Client: How does a binder cover exposed, greasy side chains while also satisfying the acidic and polar groups between them? That is the problem at this site on the preprotein translocase subunit YajC from Pediococcus.

The target sequence is: MRNAQEKLQRFYNSLSTGDTIVLSDGIKGQITGIDGEFYKVRIAENVEVELNKFGIVNKLGDSK

The starting minibinder, of 87 residues, is: MSESEEEEKERVPNELARHFVRRAKERGVSIKVYEEKLREADKGPWVEIVLPDLGGPPEEGMYMIIRMPREVAKRALKKAIKEIKAS

Computed backbone of the complex, before any changes:
Amino acid sequence: MRNAQEKLQRFYNSLSTGDTIVLSDGIKGQITGIDGEFYKVRIAENVEVELNKFGIVNKLGDSK
Amino acid sequence: MSESEEEEKERVPNELARHFVRRAKERGVSIKVYEEKLREADKGPWVEIVLPDLGGPPEEGMYMIIRMPREVAKRALKKAIKEIKAS
Repeated sequence: MRNAQEKLQRFYNSLSTGDTIVLSDGIKGQITGIDGEFYKVRIAENVEVELNKFGIVNKLGDSK
Repeated sequence: MSESEEEEKERVPNELARHFVRRAKERGVSIKVYEEKLREADKGPWVEIVLPDLGGPPEEGMYMIIRMPREVAKRALKKAIKEIKAS
């Protein structure tokens, strides 16, 4: 087994464009791009934000 | 009854404002930080805010960095400042 730090690292490594994720503020969004440490996330039809990985707390796993 | 319609159109700014208010209350972020970001908002098309994380998987004290379009950021900041002053 592995510790929580390794699980967290694998979580961040699993993030990719198209993923539906939950921000640390509780807002849901979809990753539209990844540029270095920043993720471009669409949180409404006309609103995209950029945040570092620490702003992402969960992935919902639906890619359809 | 325009508040209900305005809330629907302002859902994202309202949600962001709520979380800004929580950080002021729970992490000690000064209202002056938000006031400064609002004053700076017209300097560019994006507003960047660095905030202490409220929750999530990291074990260390982490800082969320979020960059928002100027108009979304201004609406959220105004709402948060108003709410903090009202409480």

Consultant: The binder meets the site mainly with its first helix, its second strand and the loop before that strand. Every structure and outcome here is predicted, and none comes from measurement. Each mutation is made in the binder and judged against the template, meaning the best design so far.

Client: True or false: with p.Ile66Lys, the binder no longer binds as well as the starting template.

Consultant: True, it is predicted to bind less well. Ile66, on the second strand, only grazes the target's Val49, Glu50 and Leu51, yet with lysine no reliable binding arrangement emerges. A charge probably sits poorly beside that valine and leucine.

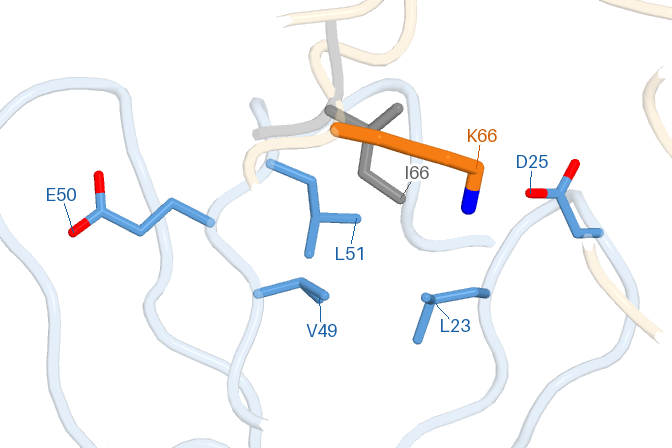
The p.Ile66Lys variant laid onto the template's pose, with the old side chain gray, the new one orange, and target residues including Val49, Glu50 and Leu51 blue. These views use one predicted model apiece and draw its polar contacts as dashes; the text follows the consensus of the predictions, so the two can differ.

Client: If p.Met68Leu were made, would binding suffer?

Consultant: No, predicted binding actually improves, and this becomes the template. Both side chains rest on the target's Val49 from the second strand. Leucine is less flexible, so it may make that hydrophobic contact while giving up less freedom.

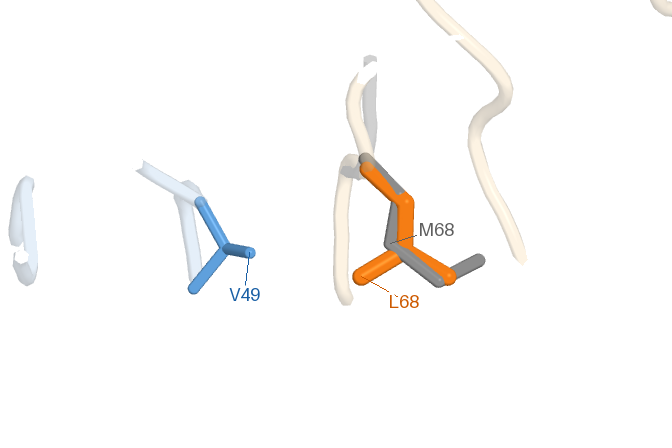
Mutation p.Met68Leu beside target Val49.

Client: Does p.Val72Tyr bring about stronger binding than the template's?

Consultant: No, modelled binding weakens. Tyrosine still meets the target's Val47 from the third helix, but the binder's Ile65 loses its packing on target Phe38 and its backbone hydrogen bonds to target Asn52. The bulky ring may push the strand out of place.

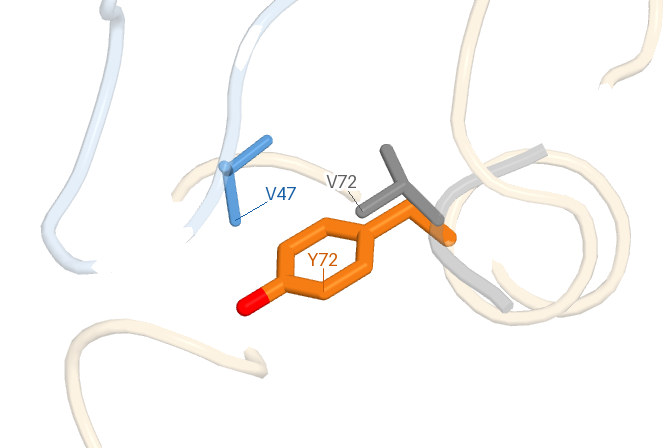
Mutation p.Val72Tyr beside target Val47.

Client: True or false: with p.Arg67Leu, the binder falls short of the template.

Consultant: True, predicted binding is far weaker. Arg67, on the second strand, holds the target's Glu50 through a backbone hydrogen bond, packing and a salt bridge. With leucine, the binder cannot be placed with confidence. Losing the charge pair is a likely cause.

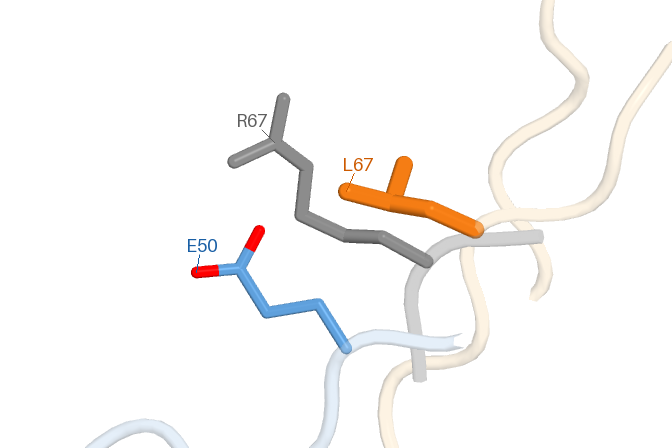
Mutation p.Arg67Leu beside target Glu50.

Client: Would binding suffer with p.Ile65Gln?

Consultant: Yes, it is expected to suffer. Glutamine keeps this strand position's contact with target Phe38 and its backbone hydrogen bonds to target Asn52, but no longer packs against that asparagine. A long, flexible polar side chain may support the strand less well.

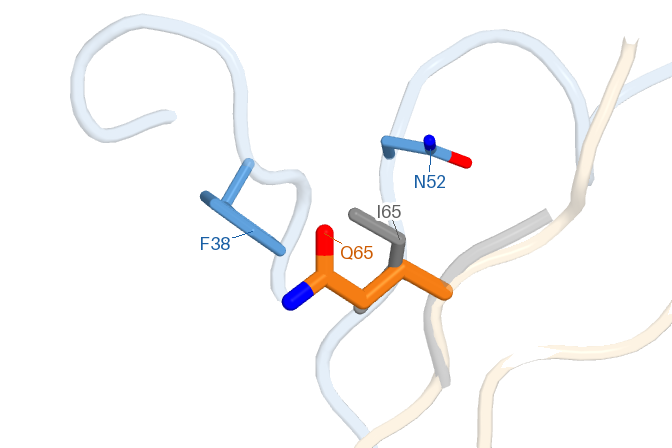
Mutation p.Ile65Gln with target Phe38 and Asn52.

Client: Does p.Pro13Ile give stronger binding?

Consultant: Yes, stronger binding is predicted, and the mutation is kept. Neither residue touches the target steadily, but neighbours in the first helix gain contacts: Glu5 hydrogen-bonds to target Asn46, Glu8 to the backbone of target Glu45, and Lys9 leans on target Val47. Proline lacks a backbone amide hydrogen, so replacing it plausibly lets the helix form more regularly.

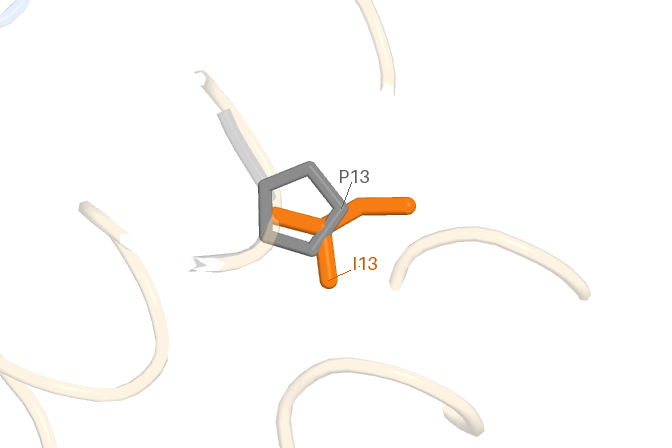
Mutation p.Pro13Ile, with no target residue close enough to draw.

Client: True or false: with p.Asp53Leu, the binder no longer matches the template.

Consultant: False; it is predicted to bind better, and becomes the template. The loop aspartate has no lasting target contact, whereas leucine settles against the target's Phe54, a natural hydrophobic partner. The binder's Arg23 also regains its starting salt bridge with target Asp25, and its Ile66 packs against target Val49.

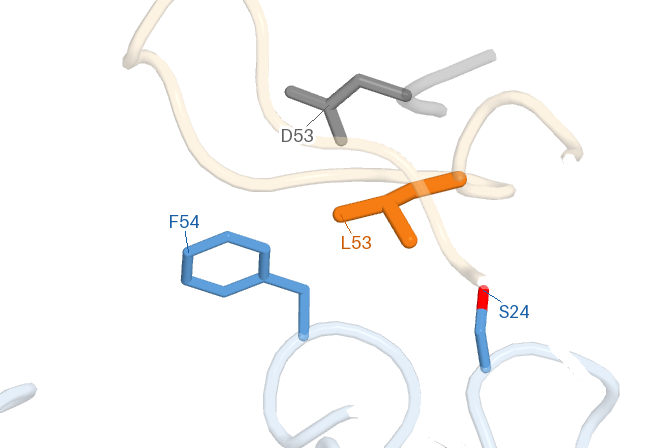
Mutation p.Asp53Leu near target Ser24 and Phe54, with the old binder laid onto the new pose.

Client: If p.Ile65Thr were made, would binding suffer?

Consultant: No, computed binding holds steady, so the template stays. Threonine keeps the contact with target Phe38 and the backbone bonds to target Asn52, though the binder's Tyr63 loses its own bond there. Like glutamine, it gives up packing on Asn52, so that loss alone cannot explain glutamine's result. Branching at the beta carbon, which threonine shares with isoleucine and which suits strands, may matter more.

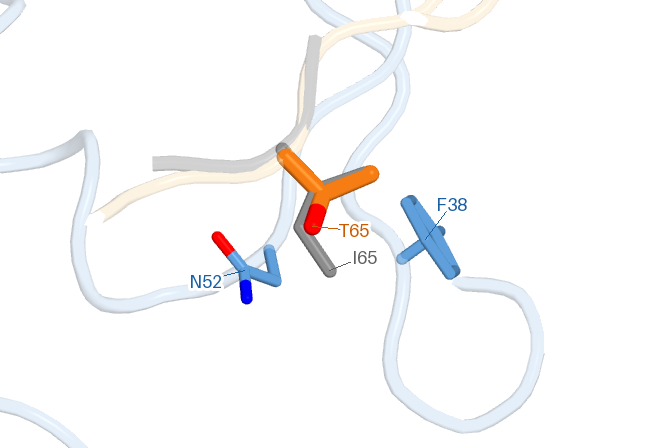
Mutation p.Ile65Thr with target Phe38 and Asn52.

Client: Does p.Trp46Lys strengthen binding?

Consultant: No; predicted binding matches the template's. On the first strand, tryptophan only brushes target Glu48, and lysine brushes both that residue and target Glu50 without forming a salt bridge. The binder's Arg23 adds a hydrogen bond to target Ser24, to no evident benefit.

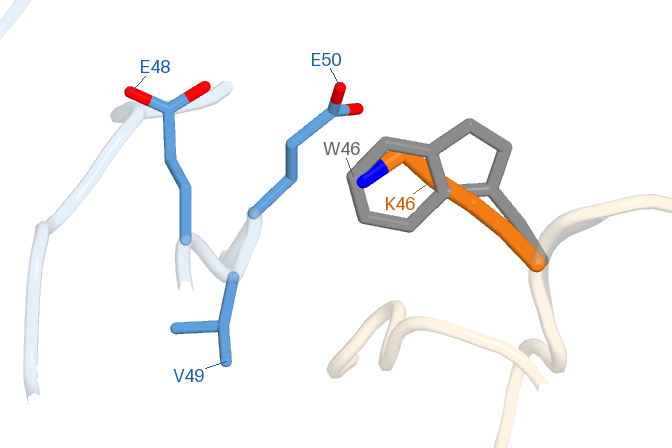
Mutation p.Trp46Lys near target Glu48, Val49 and Glu50.

Client: True or false: p.Glu15Gln leaves the binder weaker than the template.

Consultant: False; it is modelled to bind just as well. Both residues lie against the target's Ile27 from the first helix, which suggests that the contact uses the side chain's carbons and does not need its charge.

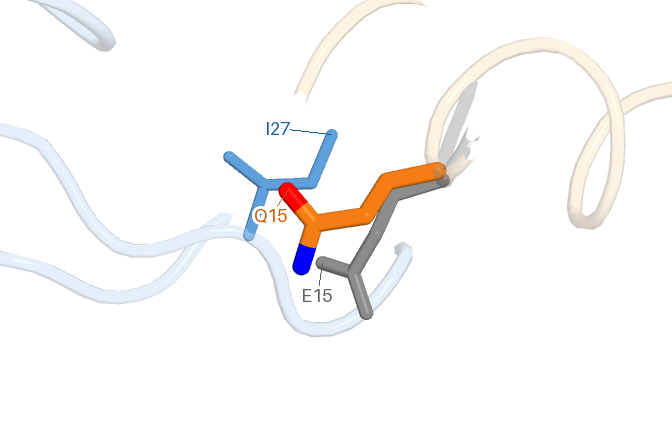
Mutation p.Glu15Gln beside target Ile27.

Client: Would p.Val12Ile hurt binding?

Consultant: No, it is expected to hold steady. Valine, in the first helix, already covers the target's Ile43 and Ala44, and isoleucine also reaches its Ile27. The binder's Glu5 and Lys9 gain contacts with target Asn46, and its Gly55 a backbone hydrogen bond with target Ser24. Added contacts need not mean a better design, and valine stays.

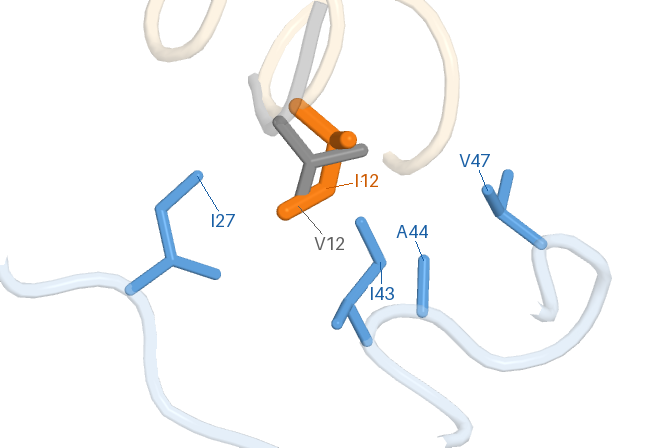
Mutation p.Val12Ile among target Ile27, Ile43, Ala44 and Val47.

Client: Does p.Pro57Gly bring about stronger binding?

Consultant: No; computed binding is about the same. This loop proline touches the target's Leu8 and Val57 in the starting design, but in this comparison neither it nor glycine holds a steady contact. There seems to be little to lose.

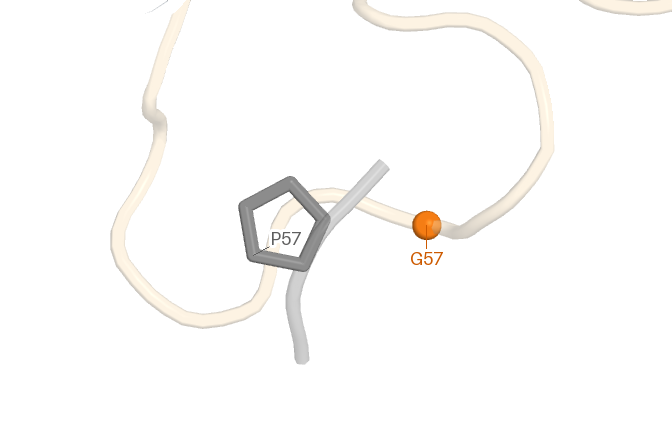
Mutation p.Pro57Gly, with the old binder laid onto the new pose and no target residue near enough to draw.

Client: True or false: with p.Pro69Asp, the binder no longer binds as well as the template.

Consultant: True, and the predicted loss is large. Proline, on the second strand, lightly touches the target's Glu48 and Val49, while aspartate holds on to neither. The binder's Ile66 also parts from target Leu51, and its Val72 from target Val47. Repulsion from Glu48 may contribute, as may the loss of proline's rigid backbone.

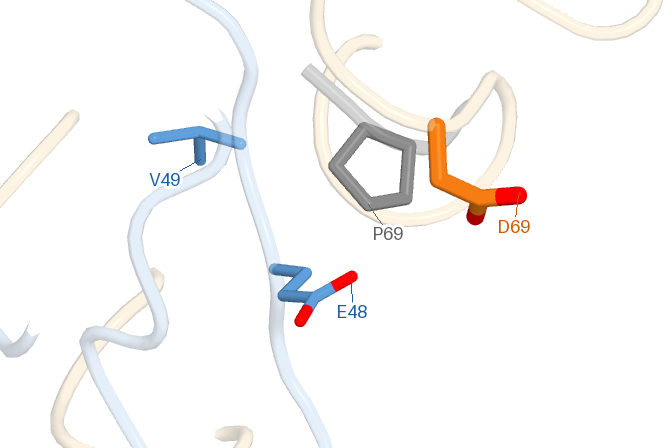
Mutation p.Pro69Asp near target Glu48 and Val49.

Client: If p.Tyr63Gln were made, would binding suffer?

Consultant: No, it holds steady in the predictions. This loop position hydrogen-bonds to the target's Asn52 through its backbone, which glutamine does too, so the ring appears dispensable.

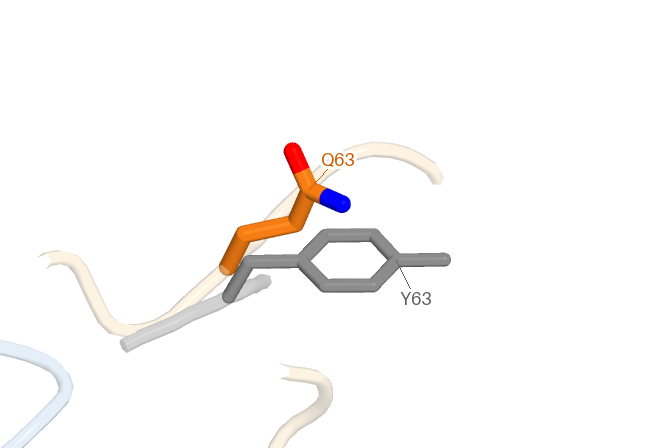
Mutation p.Tyr63Gln, with no target residue drawn.

Client: Does p.His19Ala give stronger binding than the template's?

Consultant: Yes, modelled binding strengthens, and this is the new template. Histidine, in the first helix, presses on the target's Asp25 and hydrogen-bonds to its backbone. Alanine keeps only the packing, so the contacts do not explain the gain. Its small size and liking for helices may help.

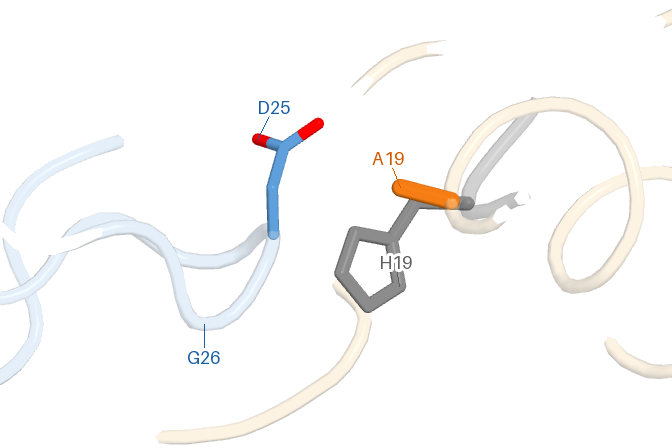
Mutation p.His19Ala beside target Asp25 and Gly26.

Client: True or false: with p.Leu16Trp, the binder falls behind the template.

Consultant: True, it is predicted to bind less well. Leucine sits on the target's Ile27 from the first helix. Tryptophan spreads onto target Asp25 and Ile43 as well, and the binder's Leu54 also comes against that aspartate. The large ring may crowd the interface or shield the acid from water.

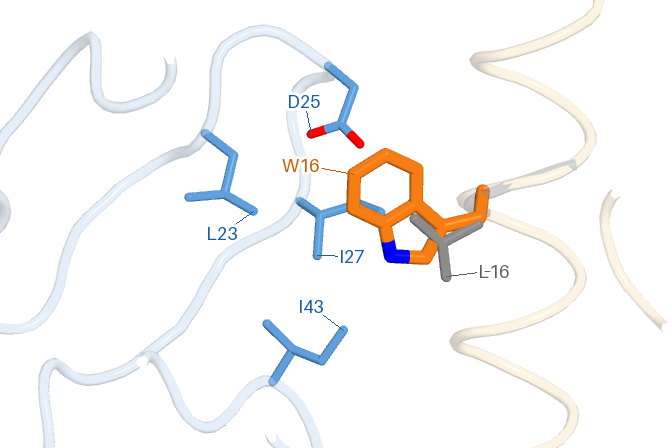
Mutation p.Leu16Trp among target Leu23, Asp25, Ile27 and Ile43.

Client: Would binding suffer with p.Arg23Gln?

Consultant: Yes, computed binding suffers. Arginine forms a salt bridge from the first helix to the target's Asp25, while the shorter, neutral glutamine finds no steady partner. The binder's Leu54 also loses its backbone hydrogen bond to target Ser24. Its Leu53 picks up contact with target Phe54 in this comparison, apparently without making up the difference.

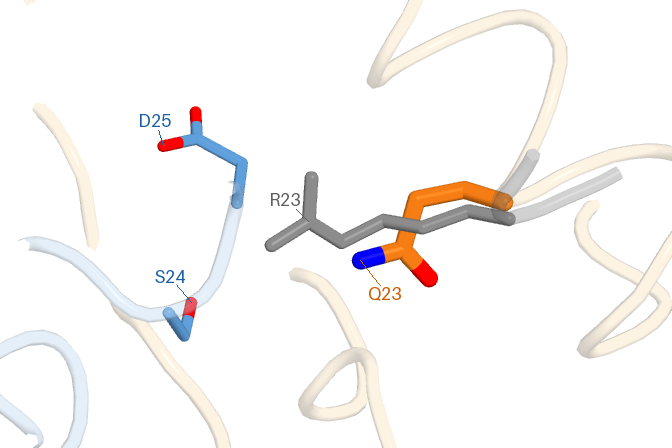
Mutation p.Arg23Gln near target Ser24 and Asp25.

Client: Does p.Pro58Tyr strengthen binding?

Consultant: No; it is expected to match the template, which stays. Proline has no regular contact from this loop position, and tyrosine reaches the target's Leu8 and Val57. The contacts do not show why covering them brings no gain.

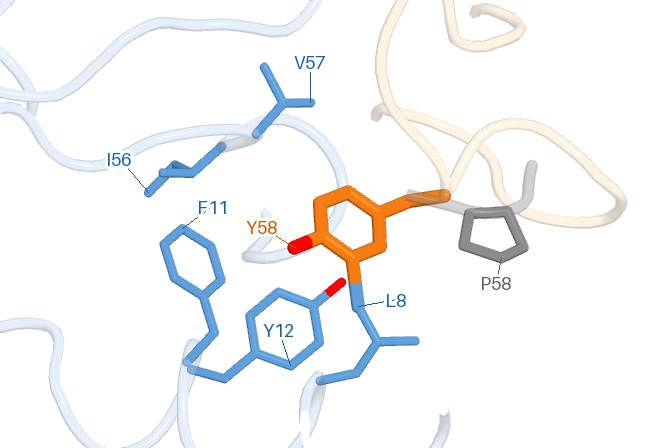
Mutation p.Pro58Tyr with target residues including Leu8, Tyr12 and Val57.

Client: True or false: with p.Pro69Ile, the binder no longer binds as well as the template.

Consultant: True, predicted binding is much weaker. Proline here rests against the target's Glu48, and isoleucine leaves no dependable bound structure. Since an acidic and a hydrophobic replacement both fare badly, the likelier common cause is losing proline's shape and backbone constraint.

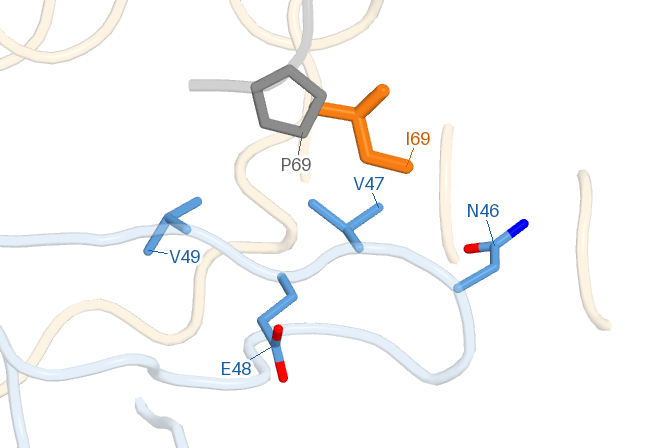
The p.Pro69Ile variant laid onto the template's pose, near target Asn46, Val47, Glu48 and Val49.

Client: Which design is best overall?

Consultant: The one combining p.Met68Leu, p.Pro13Ile, p.Asp53Leu and p.His19Ala. It is predicted to bind far better than the start, and its interface is modelled with confidence.

Its sequence is: MSESEEEEKERVINELARAFVRRAKERGVSIKVYEEKLREADKGPWVEIVLPLLGGPPEEGMYMIIRLPREVAKRALKKAIKEIKAS

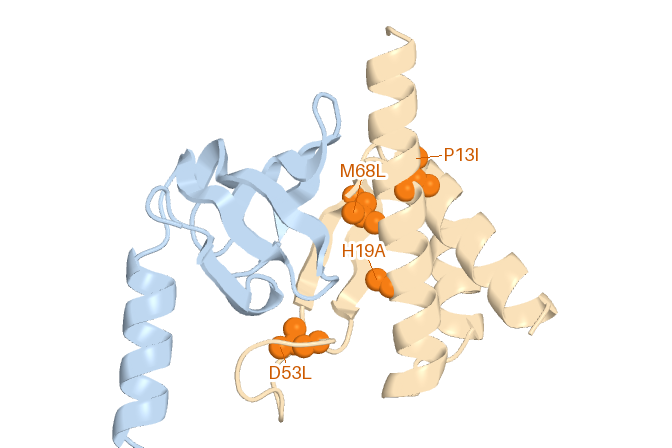
The whole final complex, with the target pale blue, the binder pale orange and the side chains that differ from the start as orange spheres.

Client: So what does this target want from a binder?

Consultant: The predictions favor a strand whose backbone pairs with the target's Glu50 and Asn52. Along it, the binder does best with a beta-branched residue at 65 against target Phe38, hydrophobic Ile66 and Leu68 by target Val49, and proline at 69. They also favor arginines at binder positions 23 and 67, answering the target's Asp25 and Glu50, and a loop leucine at 53 near target Phe54.

In the binder's first helix, they favor isoleucine over proline at 13, modest hydrophobic side chains at 12 and 16 for the target's Ile43 and Ile27, and a small alanine at 19. Binder positions 15, 46, 57, 58 and 63 tolerate the replacements tried. The predictions argue against lysine at 66, glutamine at 65, large aromatic rings at 16 or 72, and giving up Pro69 or either salt bridge.